# Mutating a Nanobody Against Ribosomal Protein uL23

Our target is the bacterial large ribosomal subunit protein uL23.

Here is its sequence: MKNMYSVLQGPCLTEKANLQQEMGNKVVFKVHPDANKIEIRKAVESMFKVKVRDVKTVSMPGKQKRVGKHFGRTQDWKKAYVTLAEGEINFVDEL

And here is the nanobody we start from: ELQLVESGGGLVQAGGSLTVSCAASGFTLEDSNVGWSRQAPGKERELVAAIIFKDWIKYADTVKGRFTISRDNAKNTLYLQMNSLKPEDTAMYYCAKLDYDRGKLIRYWGQGTQVTVSG

This is the structural model for those sequences.
Amino acid sequence: MKNMYSVLQGPCLTEKANLQQEMGNKVVFKVHPDANKIEIRKAVESMFKVKVRDVKTVSMPGKQKRVGKHFGRTQDWKKAYVTLAEGEINFVDEL
Amino acid sequence: ELQLVESGGGLVQAGGSLTVSCAASGFTLEDSNVGWSRQAPGKERELVAAIIFKDWIKYADTVKGRFTISRDNAKNTLYLQMNSLKPEDTAMYYCAKLDYDRGKLIRYWGQGTQVTVSG
Repeated sequence: MKNMYSVLQGPCLTEKANLQQEMGNKVVFKVHPDANKIEIRKAVESMFKVKVRDVKTVSMPGKQKRVGKHFGRTQDWKKAYVTLAEGEINFVDEL
Repeated sequence: ELQLVESGGGLVQAGGSLTVSCAASGFTLEDSNVGWSRQAPGKERELVAAIIFKDWIKYADTVKGRFTISRDNAKNTLYLQMNSLKPEDTAMYYCAKLDYDRGKLIRYWGQGTQVTVSG
């Protein structure tokens, strides 16, 4: 069994963003590129104690970046669109 | 069985630095959401720093840039490095395990370690 903390890597948010733009029953996560939908569902349900209705994934290629005089590429990553059966997930912002 | 034991608190002068530690047992810090809260006299307990997921870190605005949360997975120990301390940072500091219940954050605390900043 994969560790749920190695599957989920963070929320998929902008610098200004929080969860309000997708409020309701949808949440977007950054996940390990090797994670499959079953692993993602289990990780979300285990970590947040919610029920997941649906998981859709999109593999995202890394972006080219300049670092000083060198060119590099950020790591590939996977985006997971998780639809909750009910409720919502509140991260730490609502403490 | 779950235990959080804070240490490293003390008296420090304003502008100084101090690192507090939290030894965890009964769970693995690397596989947990964790953080630090503090409670000043007459004030409500507030979360000041958290590590959620593997490495997503959030700080309260009042400590951002001055405090650094970190963990040592080999020692199963959580740290809060506090720099540029101010008298208003005087508080009991609590290590916290952060769990969720139906998507809502819940917290489990240790007994705390006192940090006093004289100015």

Every structure and every effect on binding you are about to meet is computed, and none is measured.

## Design 1: D31E

We begin in CDR1 with D31E, which is predicted to be inconsequential for binding to the target. The binder's Asp31 rests against the target's Tyr5 and makes a backbone hydrogen bond to it. Glutamate, with the same charge and one more carbon, keeps both interactions and adds a hydrogen bond to the target's Asn3, to no apparent benefit. Our template, meaning the best design so far, remains the starting nanobody.

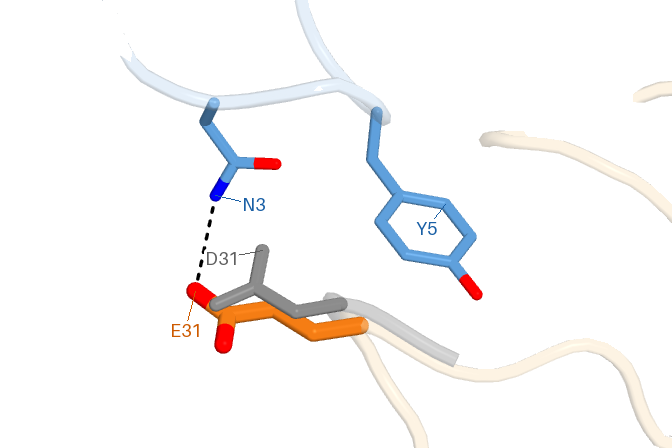
D31E is shown beside the target's Asn3 and Tyr5, with the old side chain in gray, the new one in orange and target residues in blue. Here and below, any dashes link polar atoms that lie close in one sampled model; the text counts only contacts that most of the models share.

## Design 2: S32P

Move one residue along. Predicted affinity following S32P turns out lower. The binder's Ser32 only grazes the target's Tyr5, and the proline version cannot be placed reliably on the target, so we have no new contacts to read. Proline restricts the backbone and removes an amide hydrogen, which may distort CDR1. We keep serine.

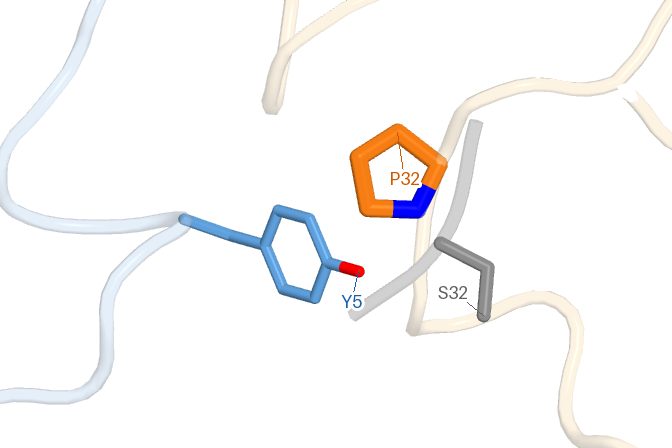
S32P is shown with the target's Tyr5.

## Design 3: R102G

Now to CDR3, where computed affinity after R102G stands level with that of the template. The binder's Arg102 hydrogen-bonds to the target's Lys49, backbone to backbone, and glycine does the same. Elsewhere, the binder's Lys58 comes to rest on the target's Leu95. The main chain seems to do the work at position 102, but with nothing gained overall, arginine stays.

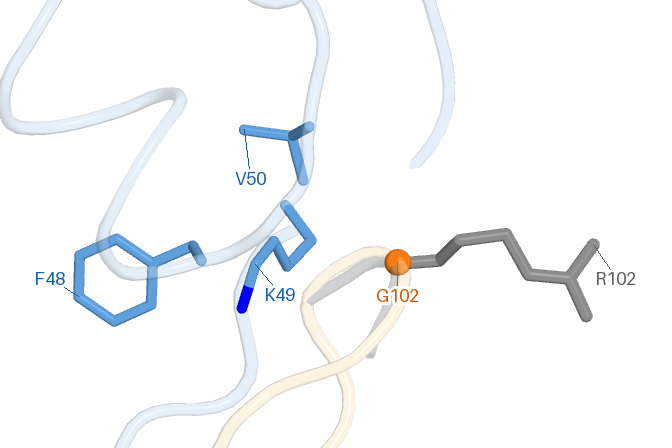
R102G appears alongside the target's Phe48, Lys49 and Val50.

## Design 4: F53M

Let's look at F53M, in CDR2. The predicted call is that it enhances binding. The binder's Phe53 sits in a largely hydrophobic pocket formed by the target's Leu8, Gln9, Gly10, Pro11, Phe29, Met47, Phe48 and Phe91. Methionine touches all of these except Gln9.

Now watch the neighbors. The binder's Lys54 gains a main-chain hydrogen bond with the target's Leu8 and leans on Gln9, and the binder's Trp56 reaches the target's Phe91, although the binder's Asp31 gives up its backbone bond to the target's Tyr5. Plausibly, a flexible hydrophobic chain lets the loop settle better than a rigid ring does. This becomes our template.

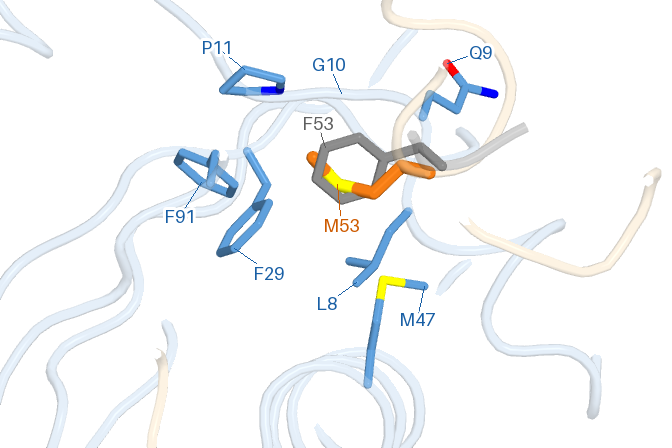
F53M is shown among the target's Leu8, Gln9, Gly10, Pro11, Phe29, Met47 and Phe91.

## Design 5: S32A

Here is the binder carrying S32A, which matches the template in predicted binding. Like serine, alanine merely brushes the target's Tyr5. That suggests the hydroxyl is dispensable, and that a small residue with an ordinary backbone is enough at this spot in CDR1. The template is unchanged.

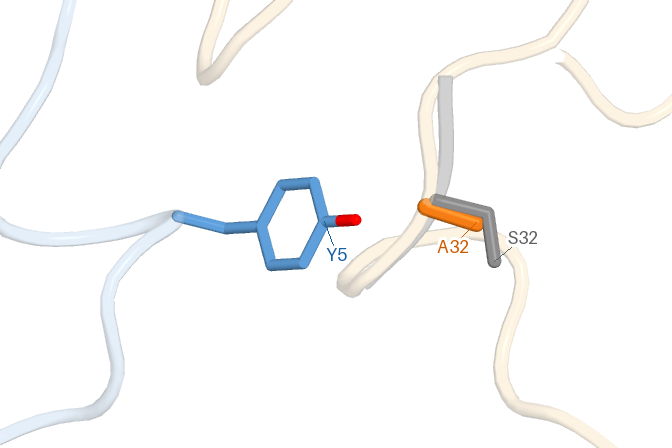
S32A is drawn next to the target's Tyr5.

## Design 6: K54V

After K54V, modelled binding moves downward relative to the template. Valine preserves this CDR2 position's contact with the target's Gln9 but loses the main-chain hydrogen bond with Leu8, while the binder's Asp31 recovers its backbone bond to the target's Tyr5. Be careful about blaming one bond, because we have also replaced a long, charged side chain with a short, branched, greasy one, which may suit the site poorly. Lysine stays.

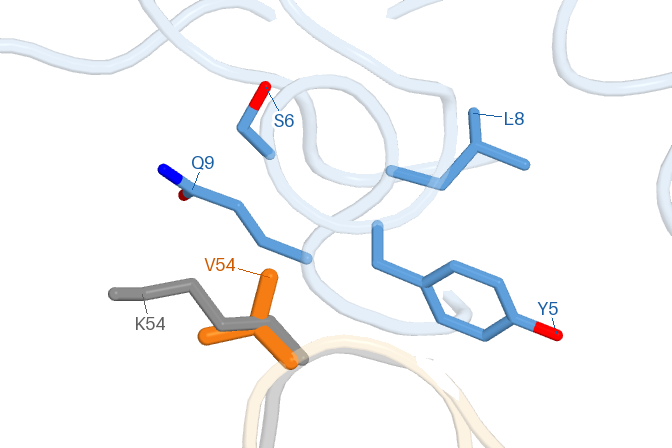
K54V is shown with the target's Tyr5, Ser6, Leu8 and Gln9.

## Design 7: N33D

Back in CDR1, N33D is predicted to be very harmful to binding. The binder's Asn33 lightly touches the target's Tyr5 and Met47, and aspartate brushes only Tyr5. The effects spread, though. The binder's Asp31 loses its hold on the target's Asn3 and Tyr5, and its Met53 leaves the target's Leu8. New contacts, including a salt bridge from the binder's Asp99 to the target's Lys49, do not compensate. Perhaps asparagine's neutral amide helps organize the loops in a way that a carboxylate cannot. We keep it.

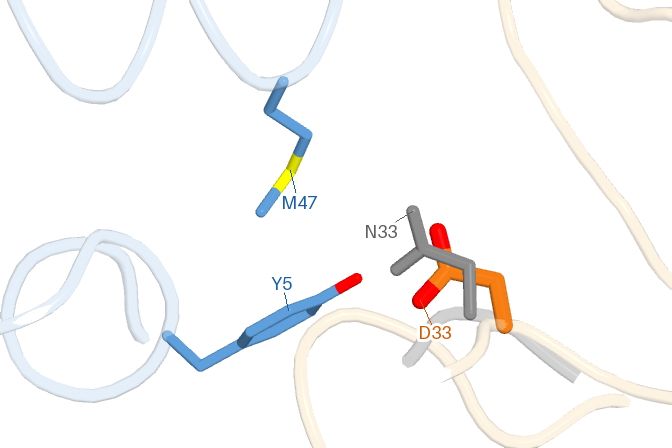
N33D appears with the target's Tyr5 and Met47.

## Design 8: W56L

Predicted affinity following W56L turns out much lower. In the template, Trp56 of CDR2 lies across the target's Pro11, Leu13 and Phe91. With leucine, no trustworthy arrangement of the complex emerges, so we can only infer the cause. Leucine is hydrophobic too, but it probably cannot cover the surface that a broad, flat indole does. Tryptophan remains.

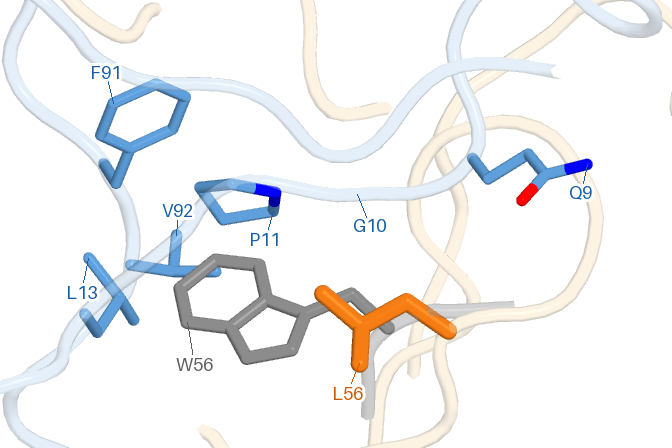
W56L is shown with target residues including Pro11, Leu13 and Phe91.

## Design 9: Y100F

Computed affinity after Y100F stands far below that of the template. Tyr100, in CDR3, nestles against the target's Met47, Phe48 and Phe91 and hydrogen-bonds to the backbone of Phe91. Phenylalanine retains only Phe48, and the binder's Asp31 also lets go of the target's Asn3 and Tyr5. All we have removed is a hydroxyl, so in this template that group likely holds the ring in position. We stay with tyrosine.

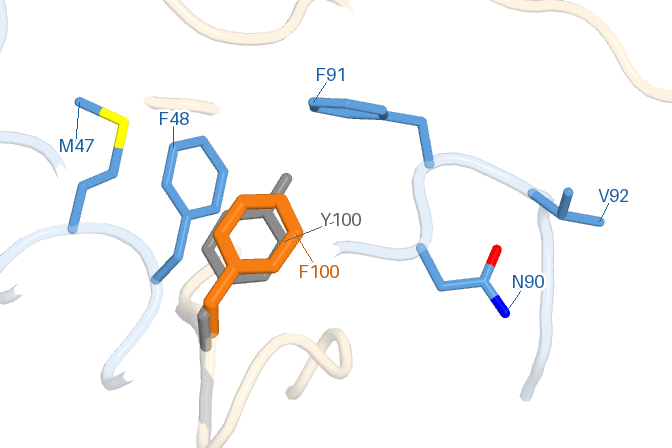
Y100F is drawn with the target's Met47, Phe48, Asn90, Phe91 and Val92.

## Design 10: I52R

Next we look at I52R, in CDR2, and the prediction is that it enhances binding. Isoleucine makes a hydrophobic contact with the target's Val92, whereas arginine forms a salt bridge with the target's Glu94. The binder's Tyr100 trades its contacts with the target's Phe91 for a hydrogen bond to Glu94. The binder's Arg102 gains a backbone bond with the target's Phe48, while its Gly103 loses one with the target's Asn90. A long, positive side chain seems to suit this acidic end of the target, and we carry it forward.

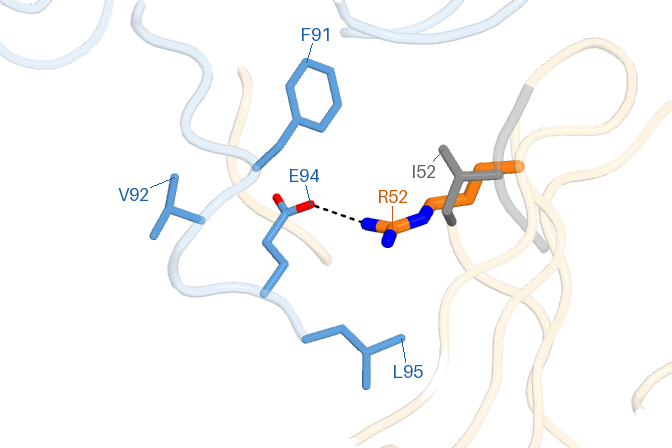
I52R is shown beside the target's Phe91, Val92, Glu94 and Leu95.

## Design 11: R107Q

Here is the binder with R107Q in CDR3, which outperforms the template in predicted binding. Arg107 only skims the target's Glu94, and glutamine makes no lasting contact at all, so we have to look elsewhere.

The target's Glu94 loses its contacts with the binder's Arg52, Tyr100 and Leu105, including that recent salt bridge. In exchange, the binder's Lys58 hydrogen-bonds to the backbone of the target's Phe91 and Glu94, and the binder's Met53 picks up the target's Gln9. The benefit may come indirectly, from a different seating of the target's tail. The template now holds F53M, I52R and R107Q.

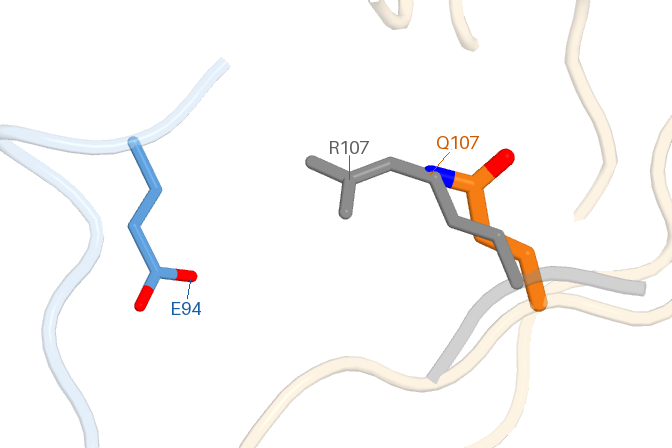
R107Q appears with the target's Glu94.

## Design 12: K54R

After K54R, modelled binding moves neither up nor down. Arginine gives up lysine's contact with the target's Gln9 and its main-chain bond with Leu8, and lies against the target's Tyr5 instead. The binder's Arg102 also loses its bond with the target's Phe48. Recall that valine lost the same Leu8 bond and did worse, so length or positive charge may matter more here than that bond. We retain lysine.

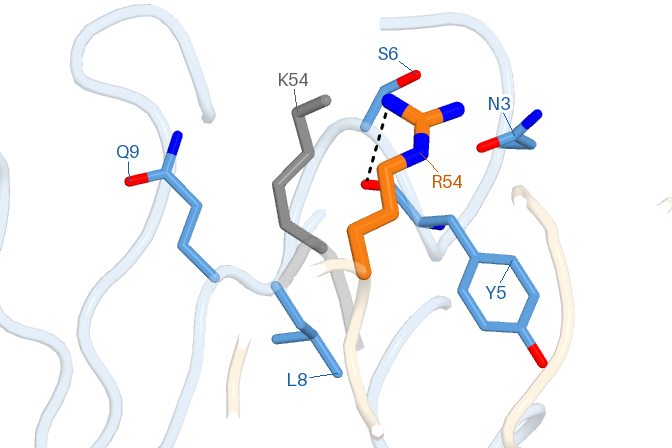
K54R is shown with the target's Asn3, Tyr5, Ser6, Leu8 and Gln9.

## Design 13: L105Y

For binding to the target, L105Y is predicted to be harmful. Leu105, in CDR3, just reaches the target's Glu94, and tyrosine adds only glancing contact with Phe48 and Phe91. Meanwhile, the binder's Tyr100 shifts from the target's Met47 toward Ile89 and Asn90, and the binder's Asp31 and Arg102 lose contacts with the target's Tyr5 and Phe48, respectively. The larger ring may displace its neighbors without gaining a firm seat itself. Leucine stays.

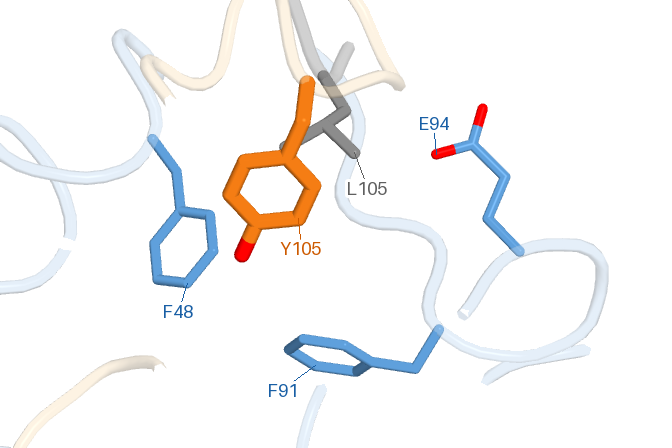
L105Y is drawn near the target's Phe48, Phe91 and Glu94.

## Design 14: N33V

Predicted affinity following N33V turns out far lower. Asparagine's faint contacts with the target's Tyr5 and Met47 don't explain so large a drop, and the valine complex is too uncertain to interpret. With both a charged and a hydrophobic replacement faring badly, a structural role for the binder's Asn33 looks plausible. The template stands.

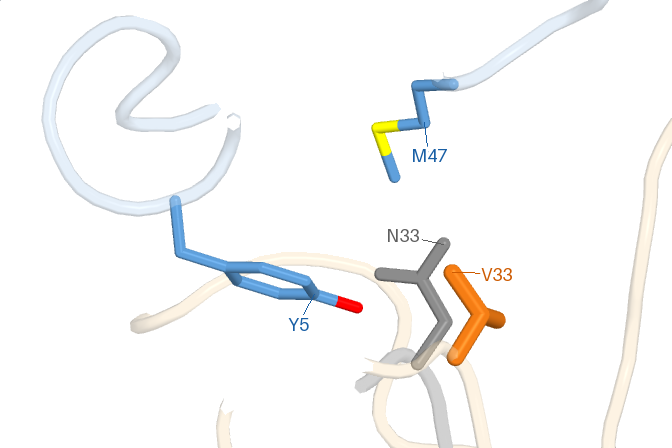
N33V is shown alongside the target's Tyr5 and Met47.

## Design 15: A50D

Computed affinity after A50D stands below that of the template. Ala50, in CDR2, is in faint contact with the target's Leu95, and aspartate finds no steady partner on the target. The binder's Arg52, Lys58 and Arg102 lose hydrogen bonds to the target's backbone at Leu95, Glu94 and Phe48, respectively. A negative charge is probably unwelcome next to a leucine on an already acidic tail. We keep alanine.

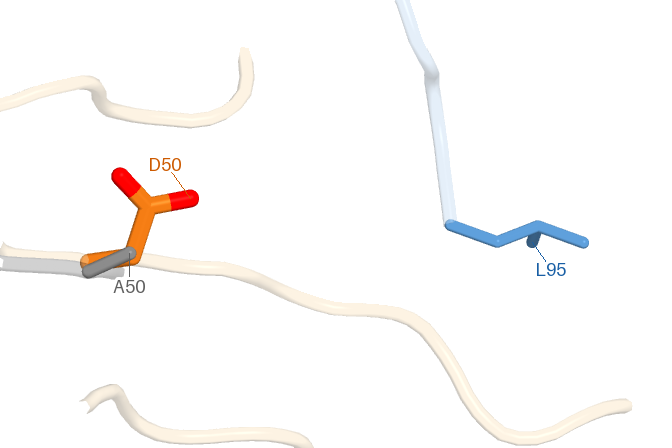
A50D appears beside the target's Leu95.

## Design 16: K58F

Let's turn to K58F, also in CDR2. The predicted call is that it sharply reduces binding. Lysine hydrogen-bonds to the backbone of the target's Phe91 and Glu94 and lies along Leu95. Phenylalanine's ring cannot donate such bonds and simply rests on Glu94. The binder's Arg52 also loses its bond to the target's Leu95, and gains at the binder's Met53 and Gly103 fall short of making up the difference. The tail appears to need a hydrogen-bond donor here, so lysine remains.

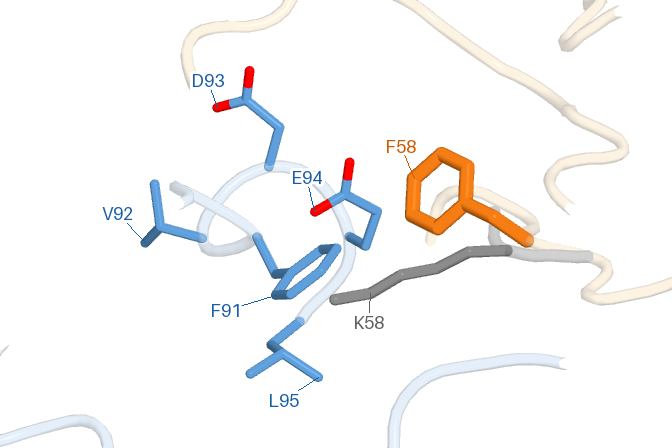
K58F is shown with the target's Phe91, Val92, Asp93, Glu94 and Leu95.

## Design 17: S32Y

Here is the binder carrying S32Y, which underperforms the template in predicted binding. For all its size, tyrosine still only grazes the target's Tyr5. Around it, the binder's Asn33 gains packing and a backbone hydrogen bond with Tyr5, while its Asp31 swaps packing there for a backbone bond. The binder's Arg102 also loses its bond with the target's Phe48. Since alanine was tolerated and proline was not, this position seems to prefer small residues that leave the loop undisturbed. Serine stays.

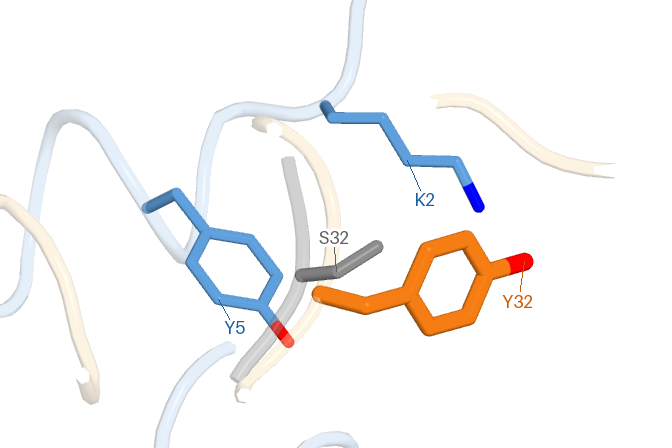
S32Y is drawn with the target's Lys2 and Tyr5.

## What this target wants from a binder

Our best design is Design 11, which combines I52R, F53M and R107Q and is predicted to bind far better than the starting nanobody.

Here is its sequence: ELQLVESGGGLVQAGGSLTVSCAASGFTLEDSNVGWSRQAPGKERELVAAIRMKDWIKYADTVKGRFTISRDNAKNTLYLQMNSLKPEDTAMYYCAKLDYDRGKLIQYWGQGTQVTVSG

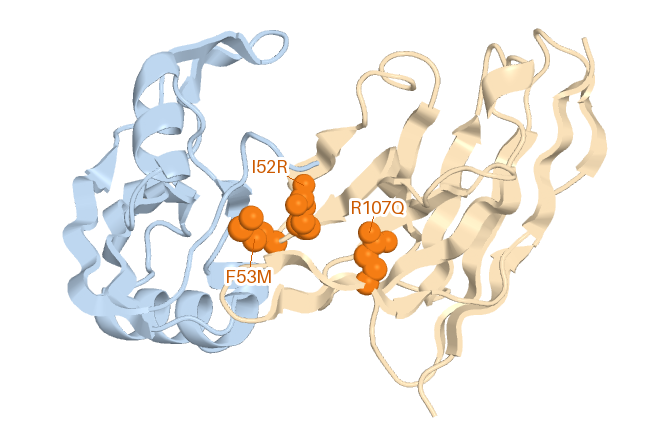
The whole final complex shows the target in pale blue and the binder in pale orange, with side chains that differ from the start as orange spheres.

So what should you take away? The predictions favor a hydrophobic center built on the binder's CDR2. That means a flexible methionine at 53 for the pocket around the target's Leu8, Phe29, Met47, Phe48 and Phe91, and a broad tryptophan at 56 over the target's Gly10 and Pro11. From CDR3, they favor tyrosine at 100, hydroxyl included, against the target's Met47 and Phe48, while the main chain at 102 and 103 pairs with the target's Phe48 and Lys49.

At the target's acidic tail, they favor long, positive hydrogen-bond donors at binder positions 52 and 58, both of which end up engaging the target's backbone. Glutamine is preferred to arginine at 107, apparently for indirect reasons, and either lysine or arginine serves at 54.

They argue against proline or bulk at binder position 32, aspartate at 50, valine at 54, and aromatic rings at 58 or 105. They also favor leaving the binder's Asn33 alone: it hardly meets the target, yet both replacements cost a great deal of predicted affinity.